Tuning a nanobody against a Cystobacterineae thioredoxin domain-containing protein

The site on this thioredoxin domain-containing protein from Cystobacterineae poses a mixed chemical problem. Its helices offer a patch of leucine and alanine bordered by glutamate, aspartate and arginine, so a binder has to cover nonpolar surface without stranding the charges around it.

Target sequence: MPLRRDIPLFQLATEDGHERGTRKAWQRREMVVALLHANCEDCQRLHAELEALAPGWHEEEVEAFTVMMPGQPGEPVLPGALKDEQGTVTWKLSECFGRVPGTAVVAVASRFGELYGVVEVHGQPTARVLAEALEWLDLAQRQCGECSAPLWD

Starting nanobody: QVQLVESGGGLVQAGGSLRLSCAASGATLEDLITTWFRQAPGKEREFVAAVVKNSDITTYLPSVKGRFTISRDNAKNTVYLQMSSLKPEDTAVYYCGGSTTDSLSNPAAFDYWGQGTQVTVSS

Structure prediction before any mutation:
Amino acid sequence: MPLRRDIPLFQLATEDGHERGTRKAWQRREMVVALLHANCEDCQRLHAELEALAPGWHEEEVEAFTVMMPGQPGEPVLPGALKDEQGTVTWKLSECFGRVPGTAVVAVASRFGELYGVVEVHGQPTARVLAEALEWLDLAQRQCGECSAPLWD
Amino acid sequence: QVQLVESGGGLVQAGGSLRLSCAASGATLEDLITTWFRQAPGKEREFVAAVVKNSDITTYLPSVKGRFTISRDNAKNTVYLQMSSLKPEDTAVYYCGGSTTDSLSNPAAFDYWGQGTQVTVSS
């Protein structure tokens, strides 16, 4: 069943001012987009898991983005996460994912921006969230609608 | 006292196969998330494959999926990593980690570690 949902393009900065966005990954890397709270233990744990995966994912043609949803002043930051201070990216991503803004999720999109899966962070163990996201990532990387040659091992 | 012991590493030609074993004592591996990590020279320890506690759910680094298979034999209290179609890029020290917490990929959150076993894939 075709999903007519593409993730929105975005560009955000980390706390220390480094900008990252989906355009650099476009057509080159599958995308794992986590939409997380800074002051939530489940979100902090998940972010630490994604940060541990990210170096190996770069070599696997996967780009991970942690988008830190707007929070209260003085809340901790997720190290290396992208700040969405005005909530604009949070709102657009939540709408694309079919979730209420503020719902913590991990989403997987192809390098062409096609949404493959959305996994909710709360209500299940972090290990299960990651396992499900990795299954969506595997599916996205195996799909090649424009070529017949395997791109994966 | 929990101990994890890896075995099965060695030197192999590209395209070859190896089976790594992680045998546990002092803990039941079915009750842990068991993850294989690897560390190539000059790189940080990286996730390879995991089997989730109390389930048959497995997950893999994308580049090894289809080539590597993780499995758990509860009767032998052992986790295996069957590696096939090996490439020089797979050369690393492979570590078995066990987590009592809700972590599958973050090495800092793992409670138990084996000593590591060297896998060298020659071209």

Numbering runs sequentially along each chain, not by an antibody scheme. Nobody has measured binding here, and every structure and outcome comes from computational prediction.

At the start, the nanobody's CDR3 hydrogen-bonds to target Glu49 and reaches the leucine patch, while framework Lys43 pairs with target Glu59, and Lys65 with target Glu135 and Asp138. Each round swaps nanobody residues in the template, meaning the best design so far.

Round one puts valine in place of Ile33 (CDR1), asparagine in place of Ile57 (CDR2), and alanine in place of Leu104 and aspartate in place of Asn106 (both CDR3). The result is far inferior by the score, with no reliable pose. Leu104 covers target Ala127 and Leu130 in the template, and Asn106 lies against target Ala48 and Glu49. Lost nonpolar cover or a new acid beside Glu49 could be responsible, but the swaps cannot be separated.

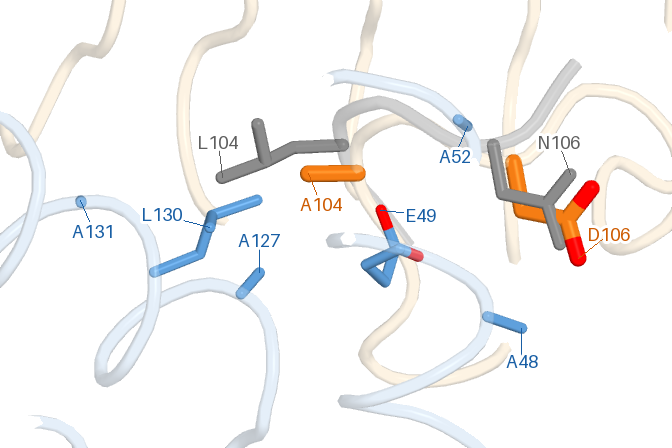
Alanine in place of Leu104 and aspartate in place of Asn106 near target Glu49, Ala127 and Leu130, with old side chains gray, new ones orange and target residues blue. The close-ups each come from a single predicted structure, whose polar contacts are dashed; the text follows the consensus of the predictions, so the two can differ.

Round two tries isoleucine in place of Thr59 (CDR2) and leucine in place of Asp102 (CDR3). By the score this is far inferior, and its placement is uncertain. The original Thr59 touches target Ala131 and Leu134, while Asp102 hydrogen-bonds to the backbone of target Thr126 and Ala127. A leucine side chain cannot make such bonds, which may be part of the cost.

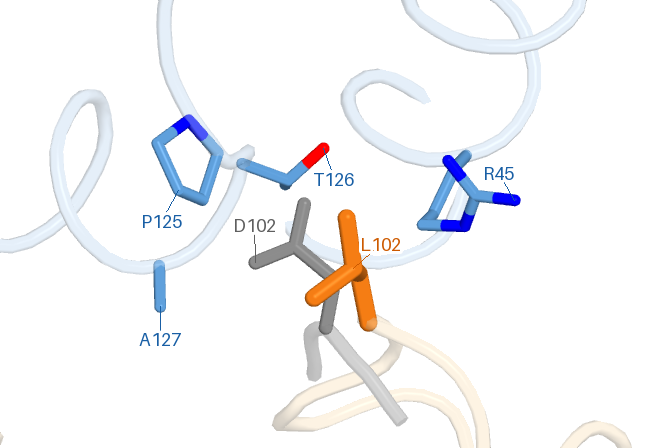
Leucine in place of Asp102, with target Pro125, Thr126 and Ala127.

Round three has arginine in place of Ser103 in CDR3, and it proves far inferior. The serine hydrogen-bonds to target Glu49, whereas the variant finds no convincing pose. Arginine might seem a natural partner for that acid, but its length, or repulsion from nearby target Arg45, may outweigh the attraction.

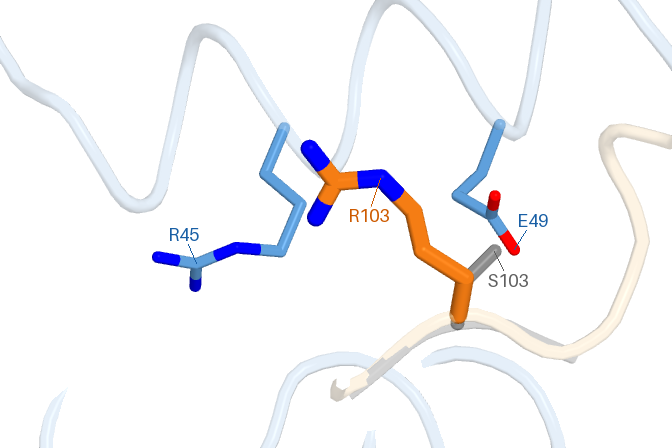
Arginine in place of Ser103, with target Arg45 and Glu49.

In round four, alanine in place of Ser105 in CDR3 is superior by the score and becomes the template. The serine's side-chain hydrogen bonds to target Glu49 disappear, while the backbone bond to Glu49 and the contact with target Leu53 remain. A methyl group probably suits this leucine-lined spot better than a hydroxyl, which is costly to strip of water.

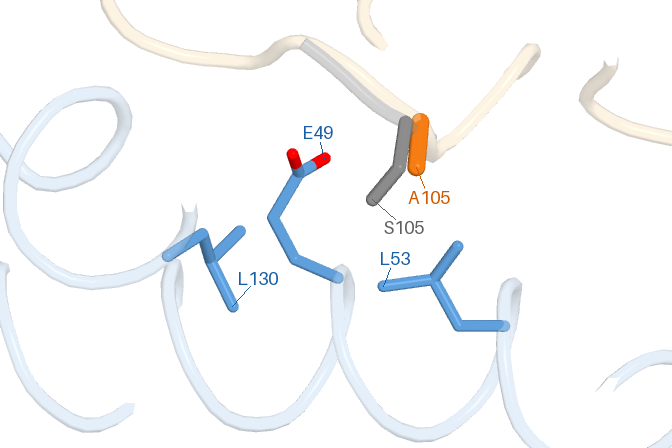
Alanine in place of Ser105, with target Glu49, Leu53 and Leu130.

Round five combines leucine in place of Ile33 with glutamate in place of Pro107 in CDR3, giving an inferior design. Either residue at 33 only grazes target Ala127. The proline's light touch on target Ala52 goes, and Thr59 loses target Ala131. Removing proline may loosen the loop, and the added acid gains no lasting partner.

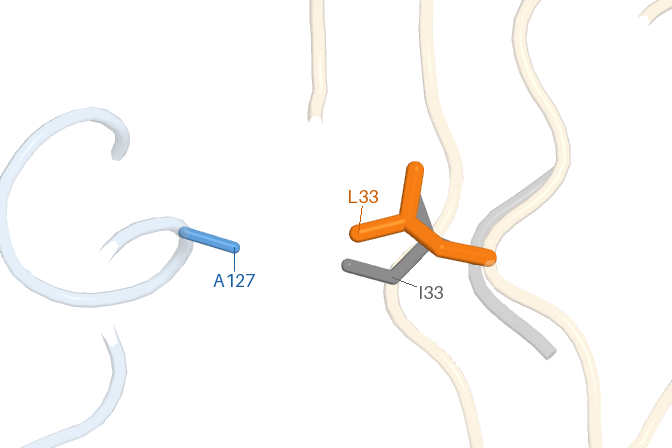
Leucine in place of Ile33, with target Ala127.

Round six pairs valine in place of Ile33 with leucine in place of Val52 in CDR2. The pair is superior, and both carry forward. Position 33 stays marginal, but the longer leucine extends its contact from target Ala127 to Arg128. Asp102 also trades side-chain bonds to the target backbone for a backbone-to-backbone bond with Ala127. The extra reach is a plausible cause, though neither swap is tested alone.

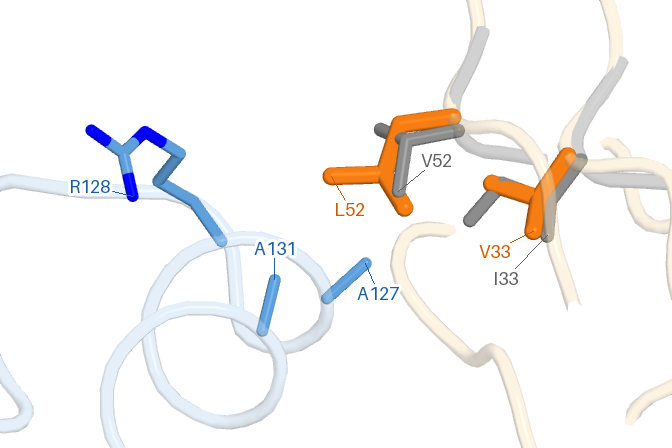
Leucine in place of Val52 and valine in place of Ile33, with target Ala127, Arg128 and Ala131.

Round seven brings leucine in place of Val33, proline in place of Leu52, tyrosine in place of Asn106 and alanine in place of Pro107. The score marks it far inferior, and no trustworthy pose emerges. Proline could distort CDR2 where it meets target Ala127 and Arg128, and tyrosine could crowd target Ala48 and Glu49.

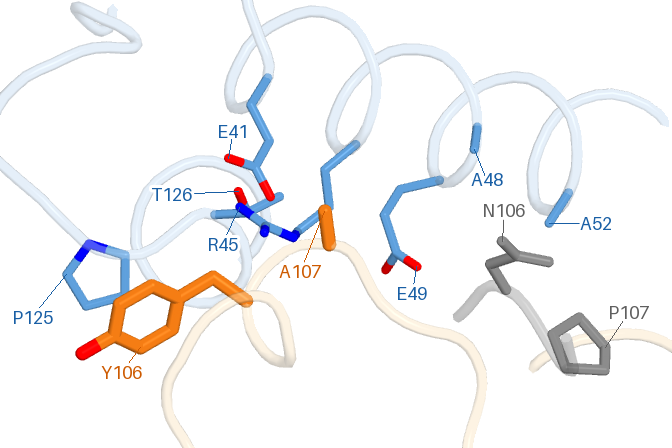
Tyrosine in place of Asn106 and alanine in place of Pro107, overlaid on the template's pose near target Ala48, Glu49 and Ala52.

Round eight uses asparagine in place of Val33, valine in place of Thr34 (CDR1), valine in place of Leu52 and valine in place of Ala105. This set is inferior. The CDR1 positions still make little or no contact, and position 52 loses target Arg128. Val105 reaches target Leu130, but Leu104 lets go of it, as though the branched side chain displaces its neighbor. Lys65 also approaches the like charge of target Arg142.

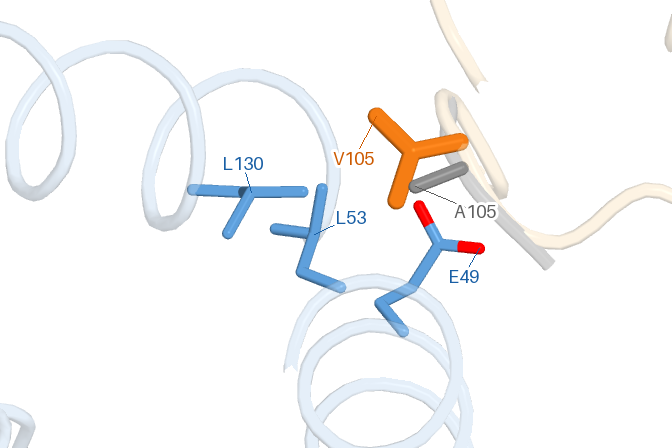
Valine in place of Ala105, with target Glu49, Leu53 and Leu130.

Round nine, isoleucine in place of Leu104, is about level by the score, so the template stays. Both isomers cover target Ala127 and Leu130 and keep the backbone bond to target Glu49, suggesting that either shape fits.

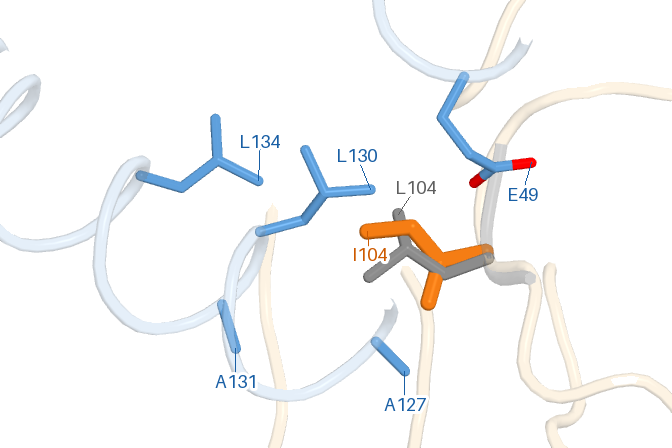
Isoleucine in place of Leu104, with target Glu49, Ala127 and Leu130.

Round ten takes isoleucine in place of Val33, valine in place of Leu52, tyrosine in place of Ser103 and isoleucine in place of Leu104, and comes out inferior. Tyrosine lies against target Arg45 and Glu49 without the serine's hydrogen bond. Asn106 loses its packing on target Ala48 and Glu49, and position 52 again misses target Arg128. A new salt bridge from Asp102 to Arg45 apparently does not compensate.

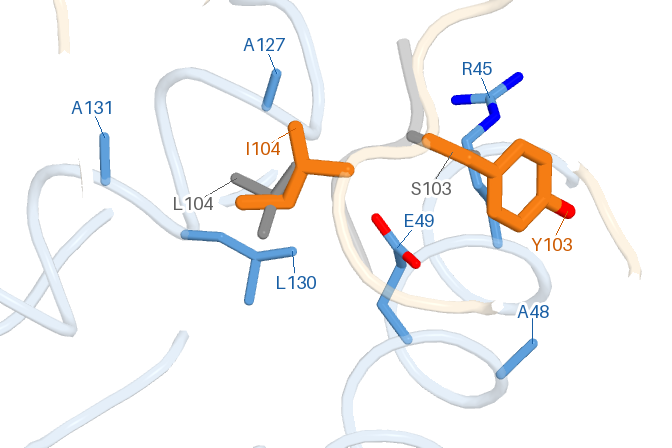
Isoleucine in place of Leu104 and tyrosine in place of Ser103, with target Arg45, Glu49 and Leu130.

With phenylalanine in place of Ala105, round eleven is far inferior by the score. The ring keeps target Leu53 and adds packing on target Glu49, Leu130 and Leu134, yet framework Ser63 loses a hydrogen bond to target Glu60. The ring may wedge the two surfaces out of register, despite touching more of the target.

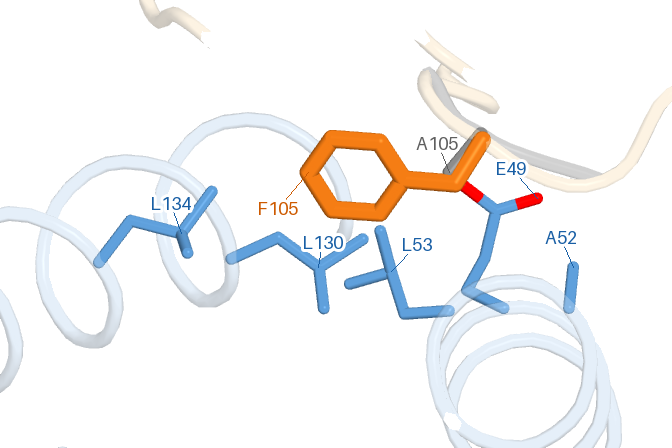
Phenylalanine in place of Ala105, with target Glu49, Leu53, Leu130 and Leu134.

Round twelve places serine in place of Thr58 in CDR2, and the score is essentially unchanged, leaving the template as it is. Threonine only brushes target Glu135 and serine makes no steady contact, so the methyl seems dispensable. The bond from Ser103 to target Glu49 also lapses, at no evident cost.

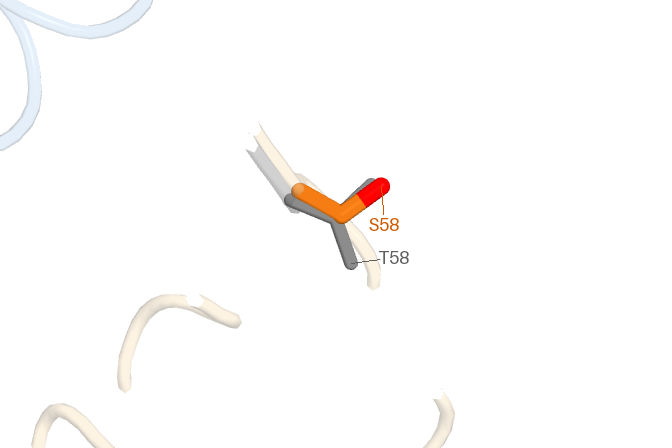
Serine in place of Thr58, with no target residue close enough to draw.

Round thirteen, tryptophan in place of Asp102, is far inferior. The ring retains contact with target Pro125, the backbone bond to target Ala127 survives, and packing on Ala127 is added, while Ile57 loses target Arg128. These small shifts hardly explain the drop, though a bulky nonpolar group may be ill suited to this polar edge.

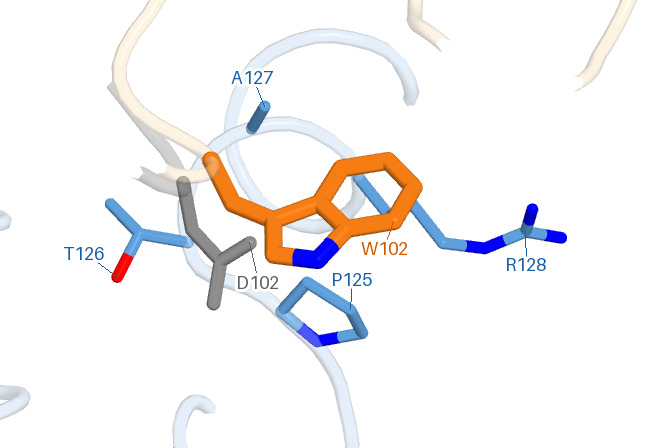
Tryptophan in place of Asp102, with target Pro125, Thr126, Ala127 and Arg128.

Round fourteen joins serine in place of Thr58 to three CDR3 swaps: asparagine in place of Ser99, glycine in place of Thr101 and isoleucine in place of Leu104. Superior by the score, it becomes the template with all four. Positions 99 and 101 have no steady target contact before or after, but Asp102 regains a bond to the backbone of target Thr126. Since the swaps at 58 and 104 are neutral alone, a change in loop shape is a reasonable guess.

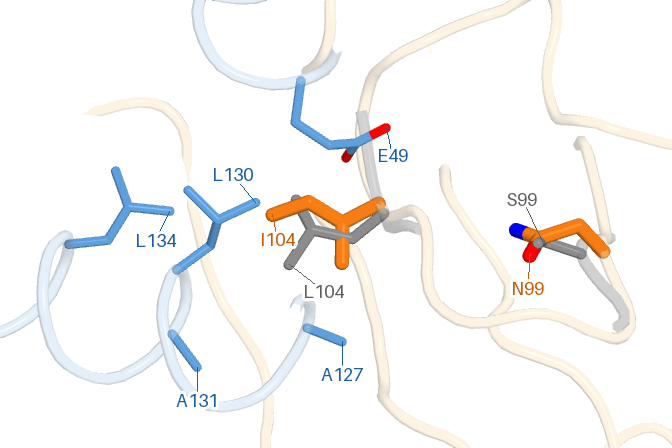
Isoleucine in place of Leu104 and asparagine in place of Ser99, with target Glu49, Ala127 and Leu130.

Round fifteen tests leucine in place of Thr59 and isoleucine in place of Ala105. The outcome is far inferior. Leu59 adds target Leu130 and Ile105 adds target Ala52, but Leu52 and Ile57 both lose target Arg128, and the salt bridge from Lys43 to target Glu59 breaks. Central bulk seems to cost contacts at the edges.

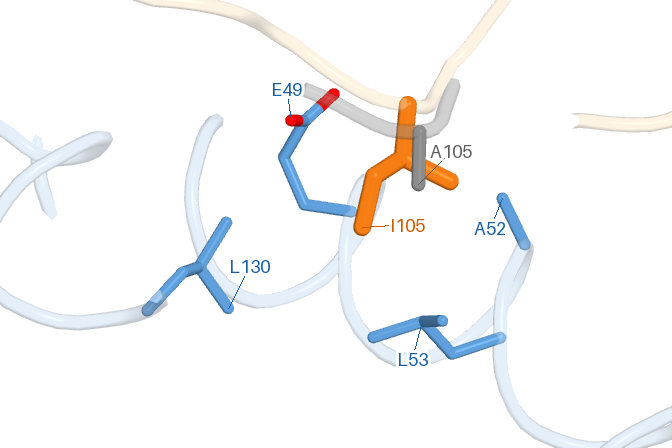
Isoleucine in place of Ala105, with target Glu49, Ala52, Leu53 and Leu130.

Round sixteen has isoleucine in place of Thr59 and glutamate in place of Asp102, and is inferior by the score. Isoleucine touches the same target Ala131 and Leu134 as threonine. Glutamate keeps the charge but loses the hydrogen bonds to target Thr126 and Ala127, perhaps because it is one carbon too long. The Lys43 salt bridge and the contact from Leu52 to target Arg128 also go.

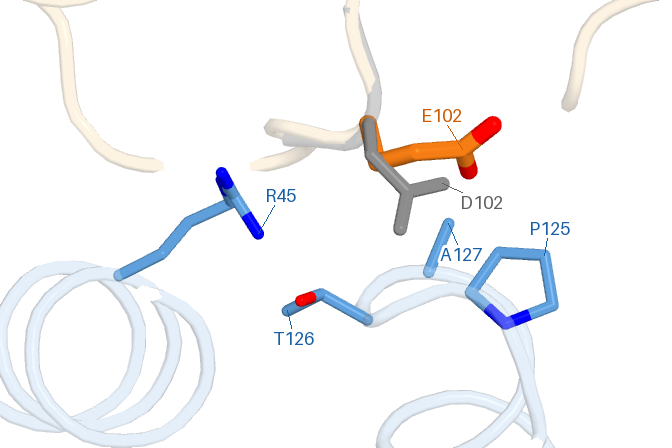
Glutamate in place of Asp102, with target Pro125, Thr126 and Ala127.

The best design overall comes from round fourteen. It carries Val33, Leu52, Ser58, Asn99, Gly101, Ile104 and Ala105, is far superior to the start by the score, and has a confidently predicted interface.

Final nanobody: QVQLVESGGGLVQAGGSLRLSCAASGATLEDLVTTWFRQAPGKEREFVAAVLKNSDISTYLPSVKGRFTISRDNAKNTVYLQMSSLKPEDTAVYYCGGNTGDSIANPAAFDYWGQGTQVTVSS

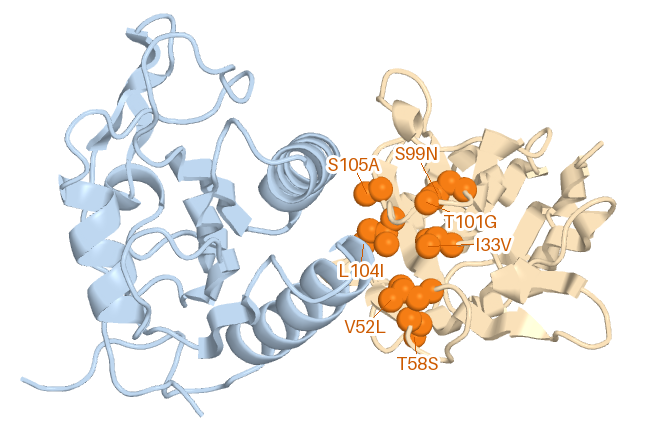
The final complex, with the target pale blue, the nanobody pale orange and side chains that differ from the start as orange spheres.

For this target, the predictions favor a CDR3 whose backbone at 104 to 106 hydrogen-bonds to target Glu49. They prefer alanine at 105 against target Leu53, leucine or isoleucine at 104 over target Ala127 and Leu130, and aspartate at 102 facing the backbone of target Thr126 and Ala127. Serine at 103, asparagine at 106, threonine at 59 and a leucine at 52 reaching target Arg128 complete the favored set, although the last three are judged only in combinations. The framework contacts with the target's acids persist in the best design but are never tested directly.

The predictions disfavor bulk at 105, long or aromatic side chains at 102 and 103, and added central contact that comes at the expense of the edges.